# Mutational analysis of an antibody Fv against a Thermoplasmatota exosome protein

The target is an exosome protein from a Thermoplasmatota archaeon.

Target sequence: MVTFHYIEFKTYCHATENLDKVKKAIENLVGQELEMEVSDAEGYYGNPIKILEGKISRNREMDAFFDRLPREIIKRLLDDLERRIDERCNFFFRIDKGKAYDEEFSLTRGDYSIRVRARVESYPSRKETAVEKMEEYLPFGKESA

Starting Fv, with the heavy chain (HC) and light chain (LC) each numbered sequentially: VH: QVQLQESGPGLVAPSQSLSITCTVSGFSIDDYYMNWVRQPPGKGLEWLGMIRFIGRQFYNSALKSRLSISKDNSKSQVFLKMNSLHTDDTARYYCARDYRRRFPYWGQGTTVTVSS VL: DIVLTQSPASLSASVGETVTITCRASGNIHKYLAWYQQKQGKSPQLLVYYANKLADGVPSRFSGSGSGTQYSLKINSLQPDDFGSYYCQHRSGSSATFGGGTKLEIK

Predicted structure:
């Protein structure tokens, strides 16, 4: 069964940050080494930043990613699921970047974050269907009765 | 043993507020969605609202302005409050445990009569 | 918001007969439909979920079917204990609704 087309990870490396540490934070979250695209950009104040982007698309890797997430994150995702899935069936959330470097994963709304975007495969391709699929897929939502 | 038990005021005057407590045992309300459902005498079931794992709430749109659901995980209790009561709010009120979009466990219900 | 239209509203039948109750949804609910039995003075009891799956301890003479917007509950070989009211139910991610109910009475 195919749940996602892919999962993308994106974060920023500001001029004052160490690029290798930022890469480590993403790889800690993903649970494996990850080939990342690095590009240059400007921040809000014109300051230089780097954009790091990575992607996993193998079913086994994508399933392992969600299976590793702490139970408390899964509960929070399920609580807000309708707000985290858009009309294009993208499921997204943000993980604290600093904590991820220390192998501690927590949800955040802040900009110092790793952005996760999972493209949900749903039929029909509608938000409501994707929400239902994610409720069945996420480990806590599939609890035994 | 999973158990749910509603307790409420019995008789309430119109325009007042209703408060009902659902006390549970045999499970953690951190791990399930909890729902409120009512049934007027001789009529069908009407869903009132739910509260999710960490506390997000959803309500019957027709009643939303008058309803509030909360819970206290440490006391294993879920609460229903309804404001501005009318005689049409006379019903048996149930709490139910939600599992993957169905309600396998219900309390026995508590009857609330709204009468002047 | 999904509306469930249940029919018939009432039904008389004899022990041993087979009956069918229907539930129509105002939009596609993707088999997220449950059936409940409620005996007079008692709480509802789950019979069927996900359109066609029997809850634990429910006799196999009960069966559910349907997809999309059309669903039904079939009771084969009615027993005396089967008389009461039946409700269909859909719970979406953010709401729930019940059908209007079907009262099944002994003839």
């Amino acid at each position: 069964m195919v749940t996602f087309h892919y999962i993308e990870f994106k974060t920023y490396c500001h001029a004052t940050e160490n690029l290798d540490k930022v890469k480590k934070a993403i790889e800690n979250l993903v649970g494996q080494e990850l080939e990342m695209e690095v590009s240059d950009a400007e921040g809000y104040y014109g300051n230089p930043i780097k954009i790091l982007e990575g992607k996993i698309s193998r079913n086994r890797e994508m399933d392992a990613f969600f299976d590793r997430l702490p139970r408390e994150i899964i509960k929070r995702l399920l609580d807000d699921l309708e707000r985290r899935i858009d009309e294009r069936c993208n499921f997204f959330f943000r993980i604290d970047k600093g904590k991820a470097y220390d192998e501690e994963f927590s949800l955040t709304r802040g900009d110092y974050s790793i952005r996760v975007r999972a493209r949900v495969e749903s039929y029909p391709s509608r938000k409501e269907t994707a929400v239902e699929k994610m409720e069945e897929y996420l480990p806590f939502g599939k609890e035994s009765a | 043993q999973v158990q749910l038990q509603e307790s409420g005021p019995g008789l309430v005057a119109p325009s007042q507020s209703l408060s009902i407590t659902c006390t549970v045992s045999g499970f953690s309300i951190d791990d399930y969605y909890m729902n409120w459902v009512r049934q007027p005498p001789g009529k069908g079931l009407e869903w009132l609202g739910m509260i999710r794992f960490i506390g997000r709430q959803f309500y019957n749109s027709a009643l939303k302005s008058r309803l509030s659901i909360s819970k206290d995980n440490s006391k294993s209790q879920v609460f229903l409050k309804m404001n501005s009561l009318h005689t049409d709010d006379t019903a048996r009120y149930y709490c139910a445990r939600d599992y993957r979009r169905r309600f396998p466990y219900w309390g026995q219900g508590t009857t609330v009569t709204v009468s002047s | 918001d999904i509306v469930l239209t249940q029919s018939p509203a009432s039904l008389s039948a004899s022990v041993g007969e087979t009956v069918t109750i229907t539930c129509r949804a105002s939009g596609n609910i993707h088999k997220y439909l449950a059936w409940y039995q409620q005996k007079q003075g008692k709480s509802p009891q789950l019979l069927v979920y996900y359109a066609n799956k029997l809850a634990d301890g429910v006799p196999s003479r009960f069966s559910g079917s349907g997809s999309g917007t059309q669903y039904s509950l079939k009771i084969n070989s009615l027993q005396p204990d089967d008389f009461g009211s039946y409700y269909c139910q859909h719970r979406s991610g953010s709401s729930a609704t019940f059908g209007g109910g079907t009262k099944l009475e002994i003839k």

All structures and binding outcomes described here are computational predictions, not measurements.

## Step 1: HC F58Y

This mutation adds a hydroxyl to HC Phe58, a CDR-H2 residue that only grazes target Glu82. It is predicted to impair binding, so the starting design remains the running best. The mutant has no reliable pose, and the marginal original contact does not explain the loss.

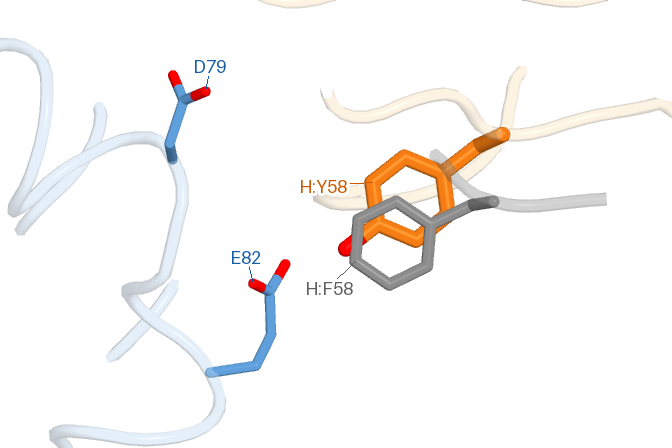
HC F58Y with target Asp79 and Glu82; in the close-ups, the old side chain is gray, the new one orange and target residues blue. Dashes in these pictures mark polar contacts in a single prediction; the text counts only contacts that most of the models share.

## Step 2: HC Y99I

HC Tyr99, in CDR-H3, lies against target Glu143 and hydrogen bonds to its backbone. Replacing it with isoleucine is predicted to be deleterious, and the mutation is dropped. No dependable pose emerges, but a branched aliphatic side chain probably cannot reproduce tyrosine's flat surface and polar tip against this target loop.

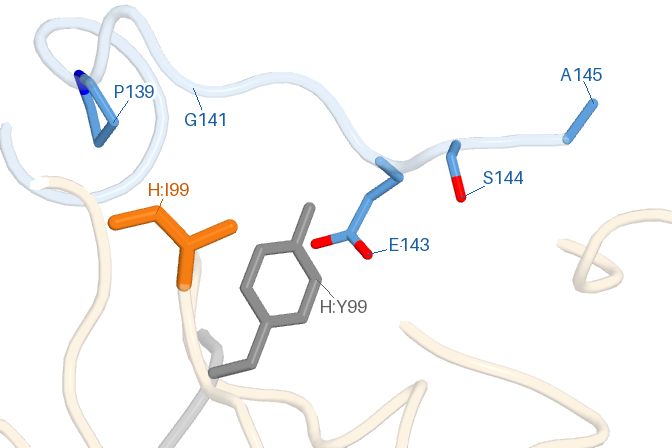
HC Y99I with target Pro139, Gly141, Glu143, Ser144 and Ala145.

## Step 3: HC Y99S

Serine now replaces the same HC tyrosine, the partner of target Glu143. This mutation is also predicted to impair binding and is not kept. The pose is again uncertain. Since neither a hydrophobic side chain nor a small hydroxyl-bearing one suffices, the position likely needs the ring's reach and packing.

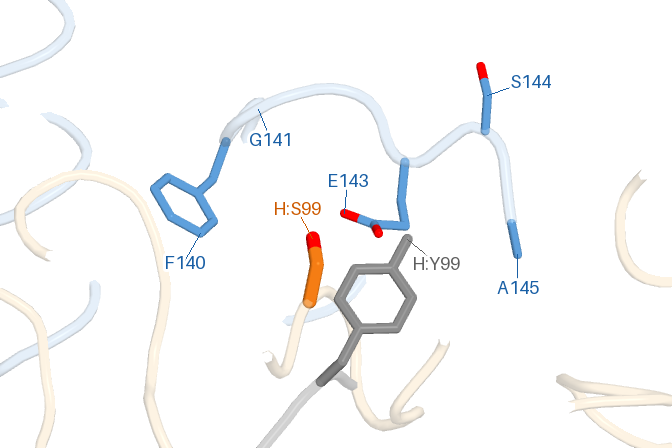
HC Y99S with target Phe140, Gly141, Glu143, Ser144 and Ala145.

## Step 4: LC H30Y

In CDR-L1, LC His30 rests on target Pro124 and hydrogen bonds to target Arg126. Tyrosine here is predicted to be deleterious, leaving the running best unchanged. The mutant cannot be placed on the target with confidence. One possibility is that the longer ring cannot preserve histidine's hydrogen-bond geometry.

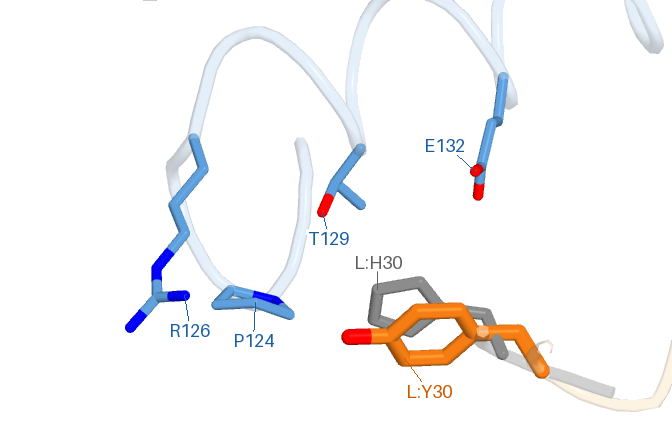
LC H30Y with target Pro124, Arg126, Thr129 and Glu132.

## Step 5: LC G93R

LC Gly93, in CDR-L3, makes only a glancing contact with target Glu135. Introducing arginine is predicted to improve binding greatly, and this design becomes the running best.

LC Arg93 forms salt bridges with target Glu82 and Glu135, hydrogen bonds to the backbone of target Leu78, and packs against target Leu81, Glu82 and Val131. Elsewhere, HC Tyr33 gains a hydrogen bond to target Asp79 and HC Tyr99 one to the backbone of target Gly141, while HC Arg56 loses its salt bridge to target Asp80 and its packing on target Arg83. The gain probably comes from filling space between helical segments of the target that glycine leaves empty, with a polar tip suited to the acidic surroundings.

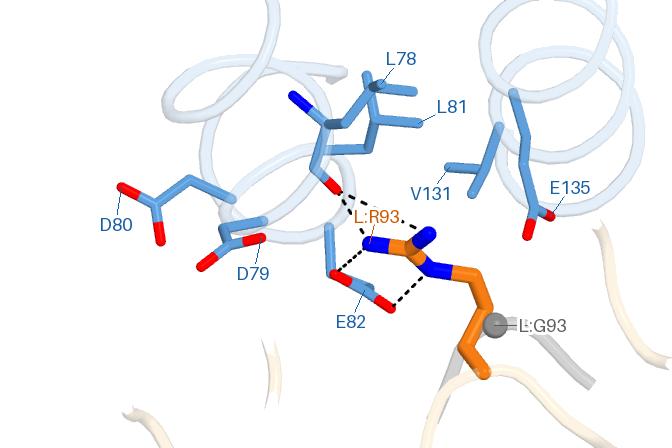
LC G93R with target Leu78, Asp79, Asp80, Leu81, Glu82, Val131 and Glu135.

## Step 6: HC R52L

In the running best, HC Arg52 of CDR-H2 packs against target Asp79, hydrogen bonds to its backbone and forms a salt bridge with target Glu82. Its mutation to leucine is predicted to be strongly beneficial and is carried forward alongside LC G93R.

HC Leu52 retains only the packing on target Asp79, and the pose shifts. HC Ile54 now packs on target Lys75, the HC Gly55 backbone bonds to target Asp79, and HC Tyr33 switches its hydrogen bond from target Asp79 to Glu135. HC Arg56 no longer sits near the like charge of target Arg83, although HC Phe53 loses its packing on target Asp79. With LC Arg93 already engaging target Glu82, the arginine at HC 52 may have been redundant, and a smaller, neutral residue may let the loop settle more favorably.

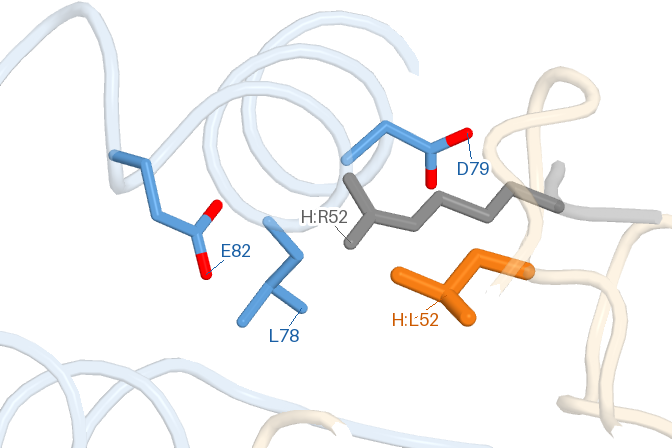
HC R52L with target Leu78, Asp79 and Glu82.

## Step 7: HC Y33S

This step shortens HC Tyr33, a CDR-H1 residue that hydrogen bonds to target Glu135 and packs against target Phe140. Serine is predicted to impair binding severely and is rejected.

HC Ser33 makes no persistent target contact, and the binder moves. HC Leu52 loses its packing on target Asp79, and HC Phe53 loses its contacts with target Asp79 and Phe140. New contacts, including a salt bridge from HC Asp30 to target Lys75, do not compensate. The tyrosine ring likely helps hold the neighboring CDR-H2 in place on the target.

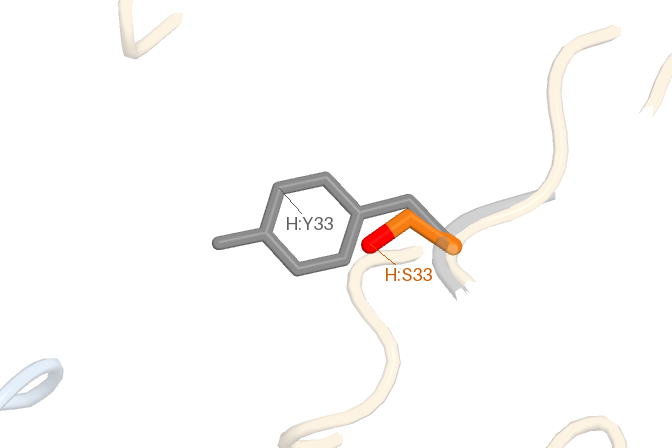
HC Y33S, with the old binder superposed on the new pose and no target residue near enough to draw.

## Step 8: HC R101Y

HC Arg101, in CDR-H3, forms salt bridges with target Glu132, Glu135 and Glu136 and hydrogen bonds to the Glu132 backbone. Exchanging it for tyrosine is predicted to be strongly deleterious, so the running best stands.

HC Tyr101 packs on and hydrogen bonds to target Glu135, but the salt bridges are gone. LC Arg93 also loses contacts with target Leu81 and Glu132, and HC Arg56 again approaches target Arg83. A neutral ring appears to be a poor substitute for a flexible cation on this acidic helix face.

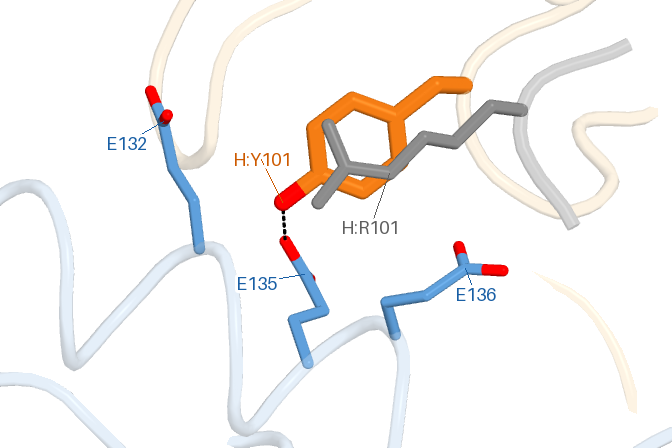
HC R101Y with target Glu132, Glu135 and Glu136.

## Step 9: HC D30E

HC Asp30, in CDR-H1, hydrogen bonds through its backbone to target Lys75. Lengthening it to glutamate is predicted to be neutral, and the running best keeps aspartate. HC Glu30 makes the same bond, presumably because a main-chain contact is insensitive to an extra methylene in the side chain.

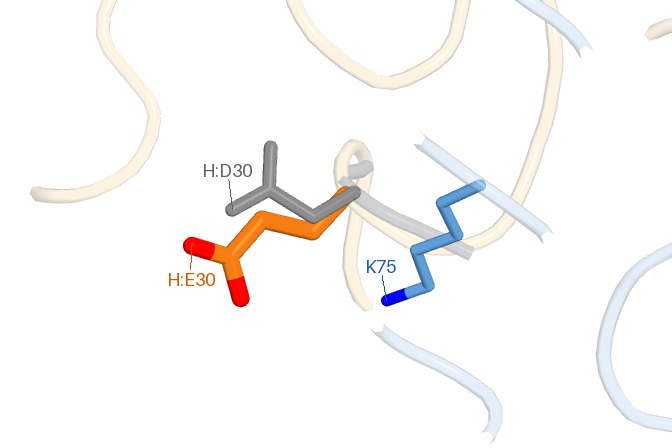
HC D30E with target Lys75.

## Step 10: LC R93D

This mutation reverses the charge of LC Arg93. The arginine forms salt bridges with target Glu82 and Glu135, packs on target Leu81 and Val131, and makes backbone-mediated hydrogen bonds with target Leu78, Asp79 and Glu132. Aspartate is predicted to impair binding sharply and is discarded. No reliable pose is obtained, but a short, acidic side chain would probably underfill the site and be repelled by the target glutamates.

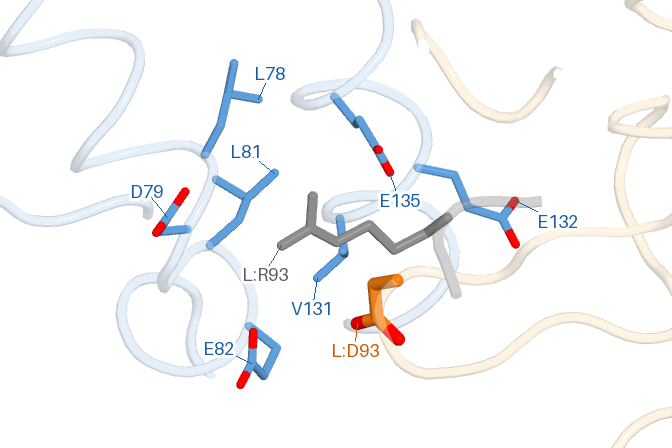
LC R93D with target Leu78, Asp79, Leu81, Glu82, Val131, Glu132 and Glu135.

## Step 11: HC R56N

In CDR-H2, HC Arg56 packs on target Asp79, shares backbone-mediated hydrogen bonds with it and forms a salt bridge with target Glu82. The change to asparagine is predicted to be neutral and is not adopted.

HC Asn56 preserves the contacts with target Asp79 but not the salt bridge, while HC Tyr99 gains packing on target Lys142. The salt bridge therefore seems to contribute little, or its loss is offset elsewhere.

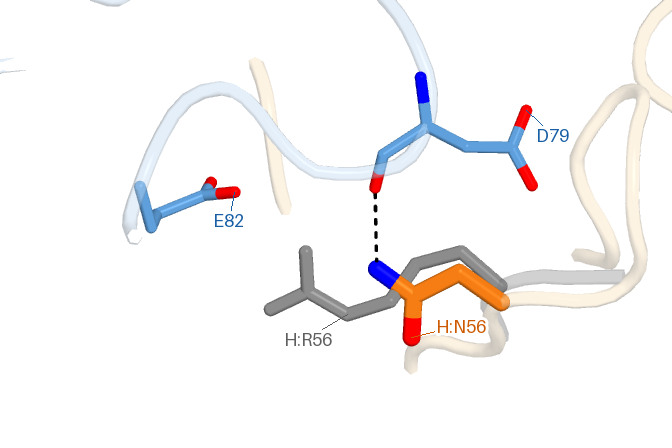
HC R56N with target Asp79 and Glu82.

## Step 12: LC R93Q

Glutamine now replaces LC Arg93, which spans target Glu82 and Glu135 and packs on target Leu81 and Val131. The mutation is predicted to be highly deleterious, and arginine stays.

LC Gln93 only hydrogen bonds to the backbone of target Leu78 and packs on target Glu82. The HC Gly55 and Arg56 backbones lose their bonds to target Asp79, and HC Tyr33 loses its bond to target Glu135. HC Arg56 regains a salt bridge to target Asp80 but sits near target Arg83. Glutamine seems too small to engage both sides of the site.

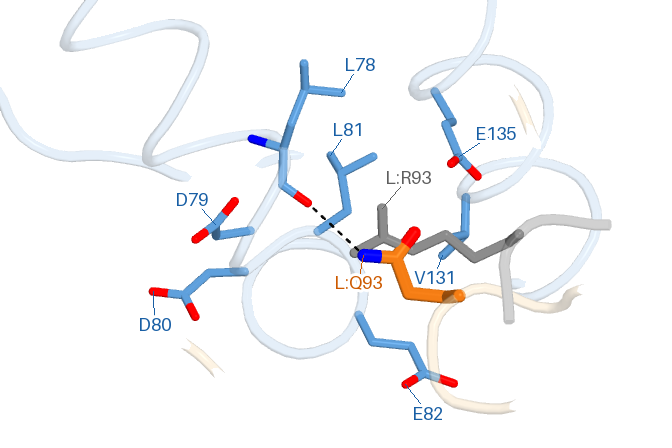
LC R93Q with target Leu78, Asp79, Asp80, Leu81, Glu82, Val131 and Glu135.

## Step 13: HC R101H

Histidine takes the place of HC Arg101, the salt-bridge partner of target Glu132, Glu135 and Glu136. This is predicted to impair binding and is not retained. HC His101 only brushes those glutamates. It is shorter than arginine and mostly uncharged at neutral pH, which, together with the tyrosine result, suggests a need for a long, positive side chain.

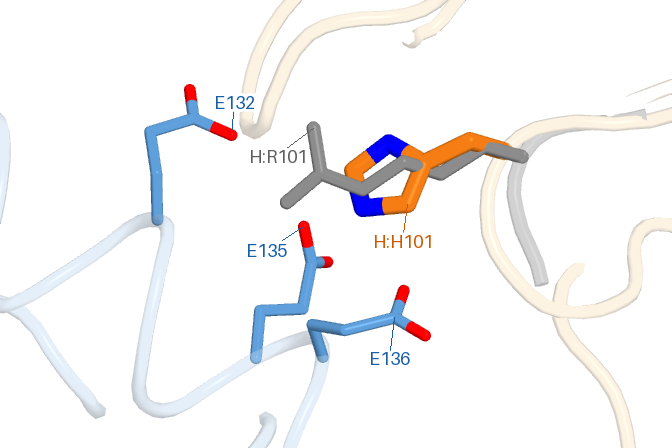
HC R101H with target Glu132, Glu135 and Glu136.

## Step 14: LC R93Y

Here tyrosine replaces LC Arg93, with its salt bridges to target Glu82 and Glu135 and its packing on target Leu81 and Val131. The mutation is predicted to improve binding and gives a new running best.

LC Tyr93 packs against target Leu78, Leu81, Glu82, Val131 and Glu135. It hydrogen bonds to target Glu82 and to the backbones of target Leu78, Asp79 and Leu81, and its own backbone still bonds to target Glu132. HC Tyr33 loses its bond to target Glu135, but HC Tyr32 gains contacts with target Glu143 and Ser144, and framework residue HC Val2 reaches target Ala145. Across glycine, aspartate, glutamine, arginine and tyrosine, the likeliest requirement is bulk combined with hydrogen-bond donation, with positive charge dispensable.

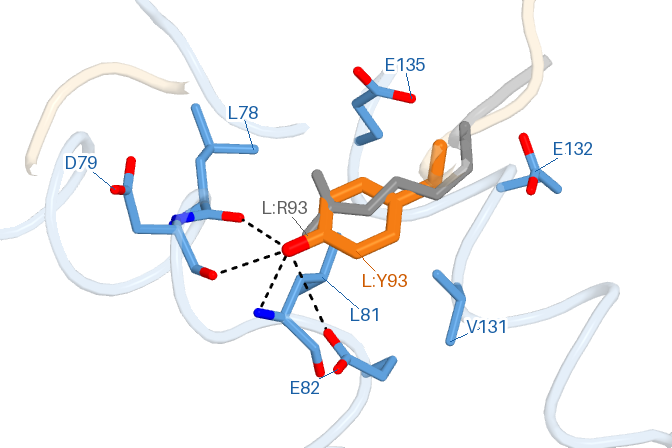
LC R93Y with target Leu78, Asp79, Leu81, Glu82, Val131, Glu132 and Glu135.

## Overall best design

The best design carries HC R52L and LC G93Y, the latter reached by way of arginine. It is predicted to bind far better than the starting Fv, and its interface is modelled with confidence.

Final sequence: VH: QVQLQESGPGLVAPSQSLSITCTVSGFSIDDYYMNWVRQPPGKGLEWLGMILFIGRQFYNSALKSRLSISKDNSKSQVFLKMNSLHTDDTARYYCARDYRRRFPYWGQGTTVTVSS VL: DIVLTQSPASLSASVGETVTITCRASGNIHKYLAWYQQKQGKSPQLLVYYANKLADGVPSRFSGSGSGTQYSLKINSLQPDDFGSYYCQHRSYSSATFGGGTKLEIK

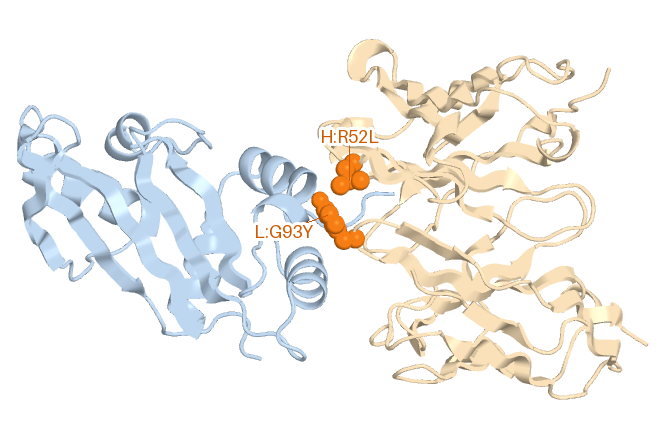
The final complex, with the target pale blue, the binder pale orange and side chains that differ from the start as orange spheres.

## What the target wants from a binder

The predictions favor a large, hydrogen-bonding side chain at LC 93, best of all tyrosine, that reaches target Leu81 and Val131 between Glu82 and Glu135. They also favor arginine at HC 101 against the acidic helix, where HC Arg100 and LC Arg91 add salt bridges to target Glu136 and Glu135, respectively.

Around target Lys75 to Asp79, the modelled interface relies on CDR-H2 backbone hydrogen bonds and on packing by HC Leu52, Phe53 and Ile54, with HC Asp31 pairing with target Arg71 and Lys75. Tyrosine is preferred at HC 33 and at HC 99, which packs along the target loop from Phe140 to Glu143. HC 30 tolerates glutamate and HC 56 asparagine.

The predictions disfavor small or acidic residues at LC 93, uncharged rings at HC 101 and smaller replacements for HC Tyr33 or Tyr99. Tyrosine at HC 58 or LC 30 is also disfavored, though both were tried only in the starting design. Although the site is largely acidic, positive charge is not favored everywhere: leucine at HC 52 and tyrosine at LC 93 are each predicted to outperform an arginine that makes salt bridges.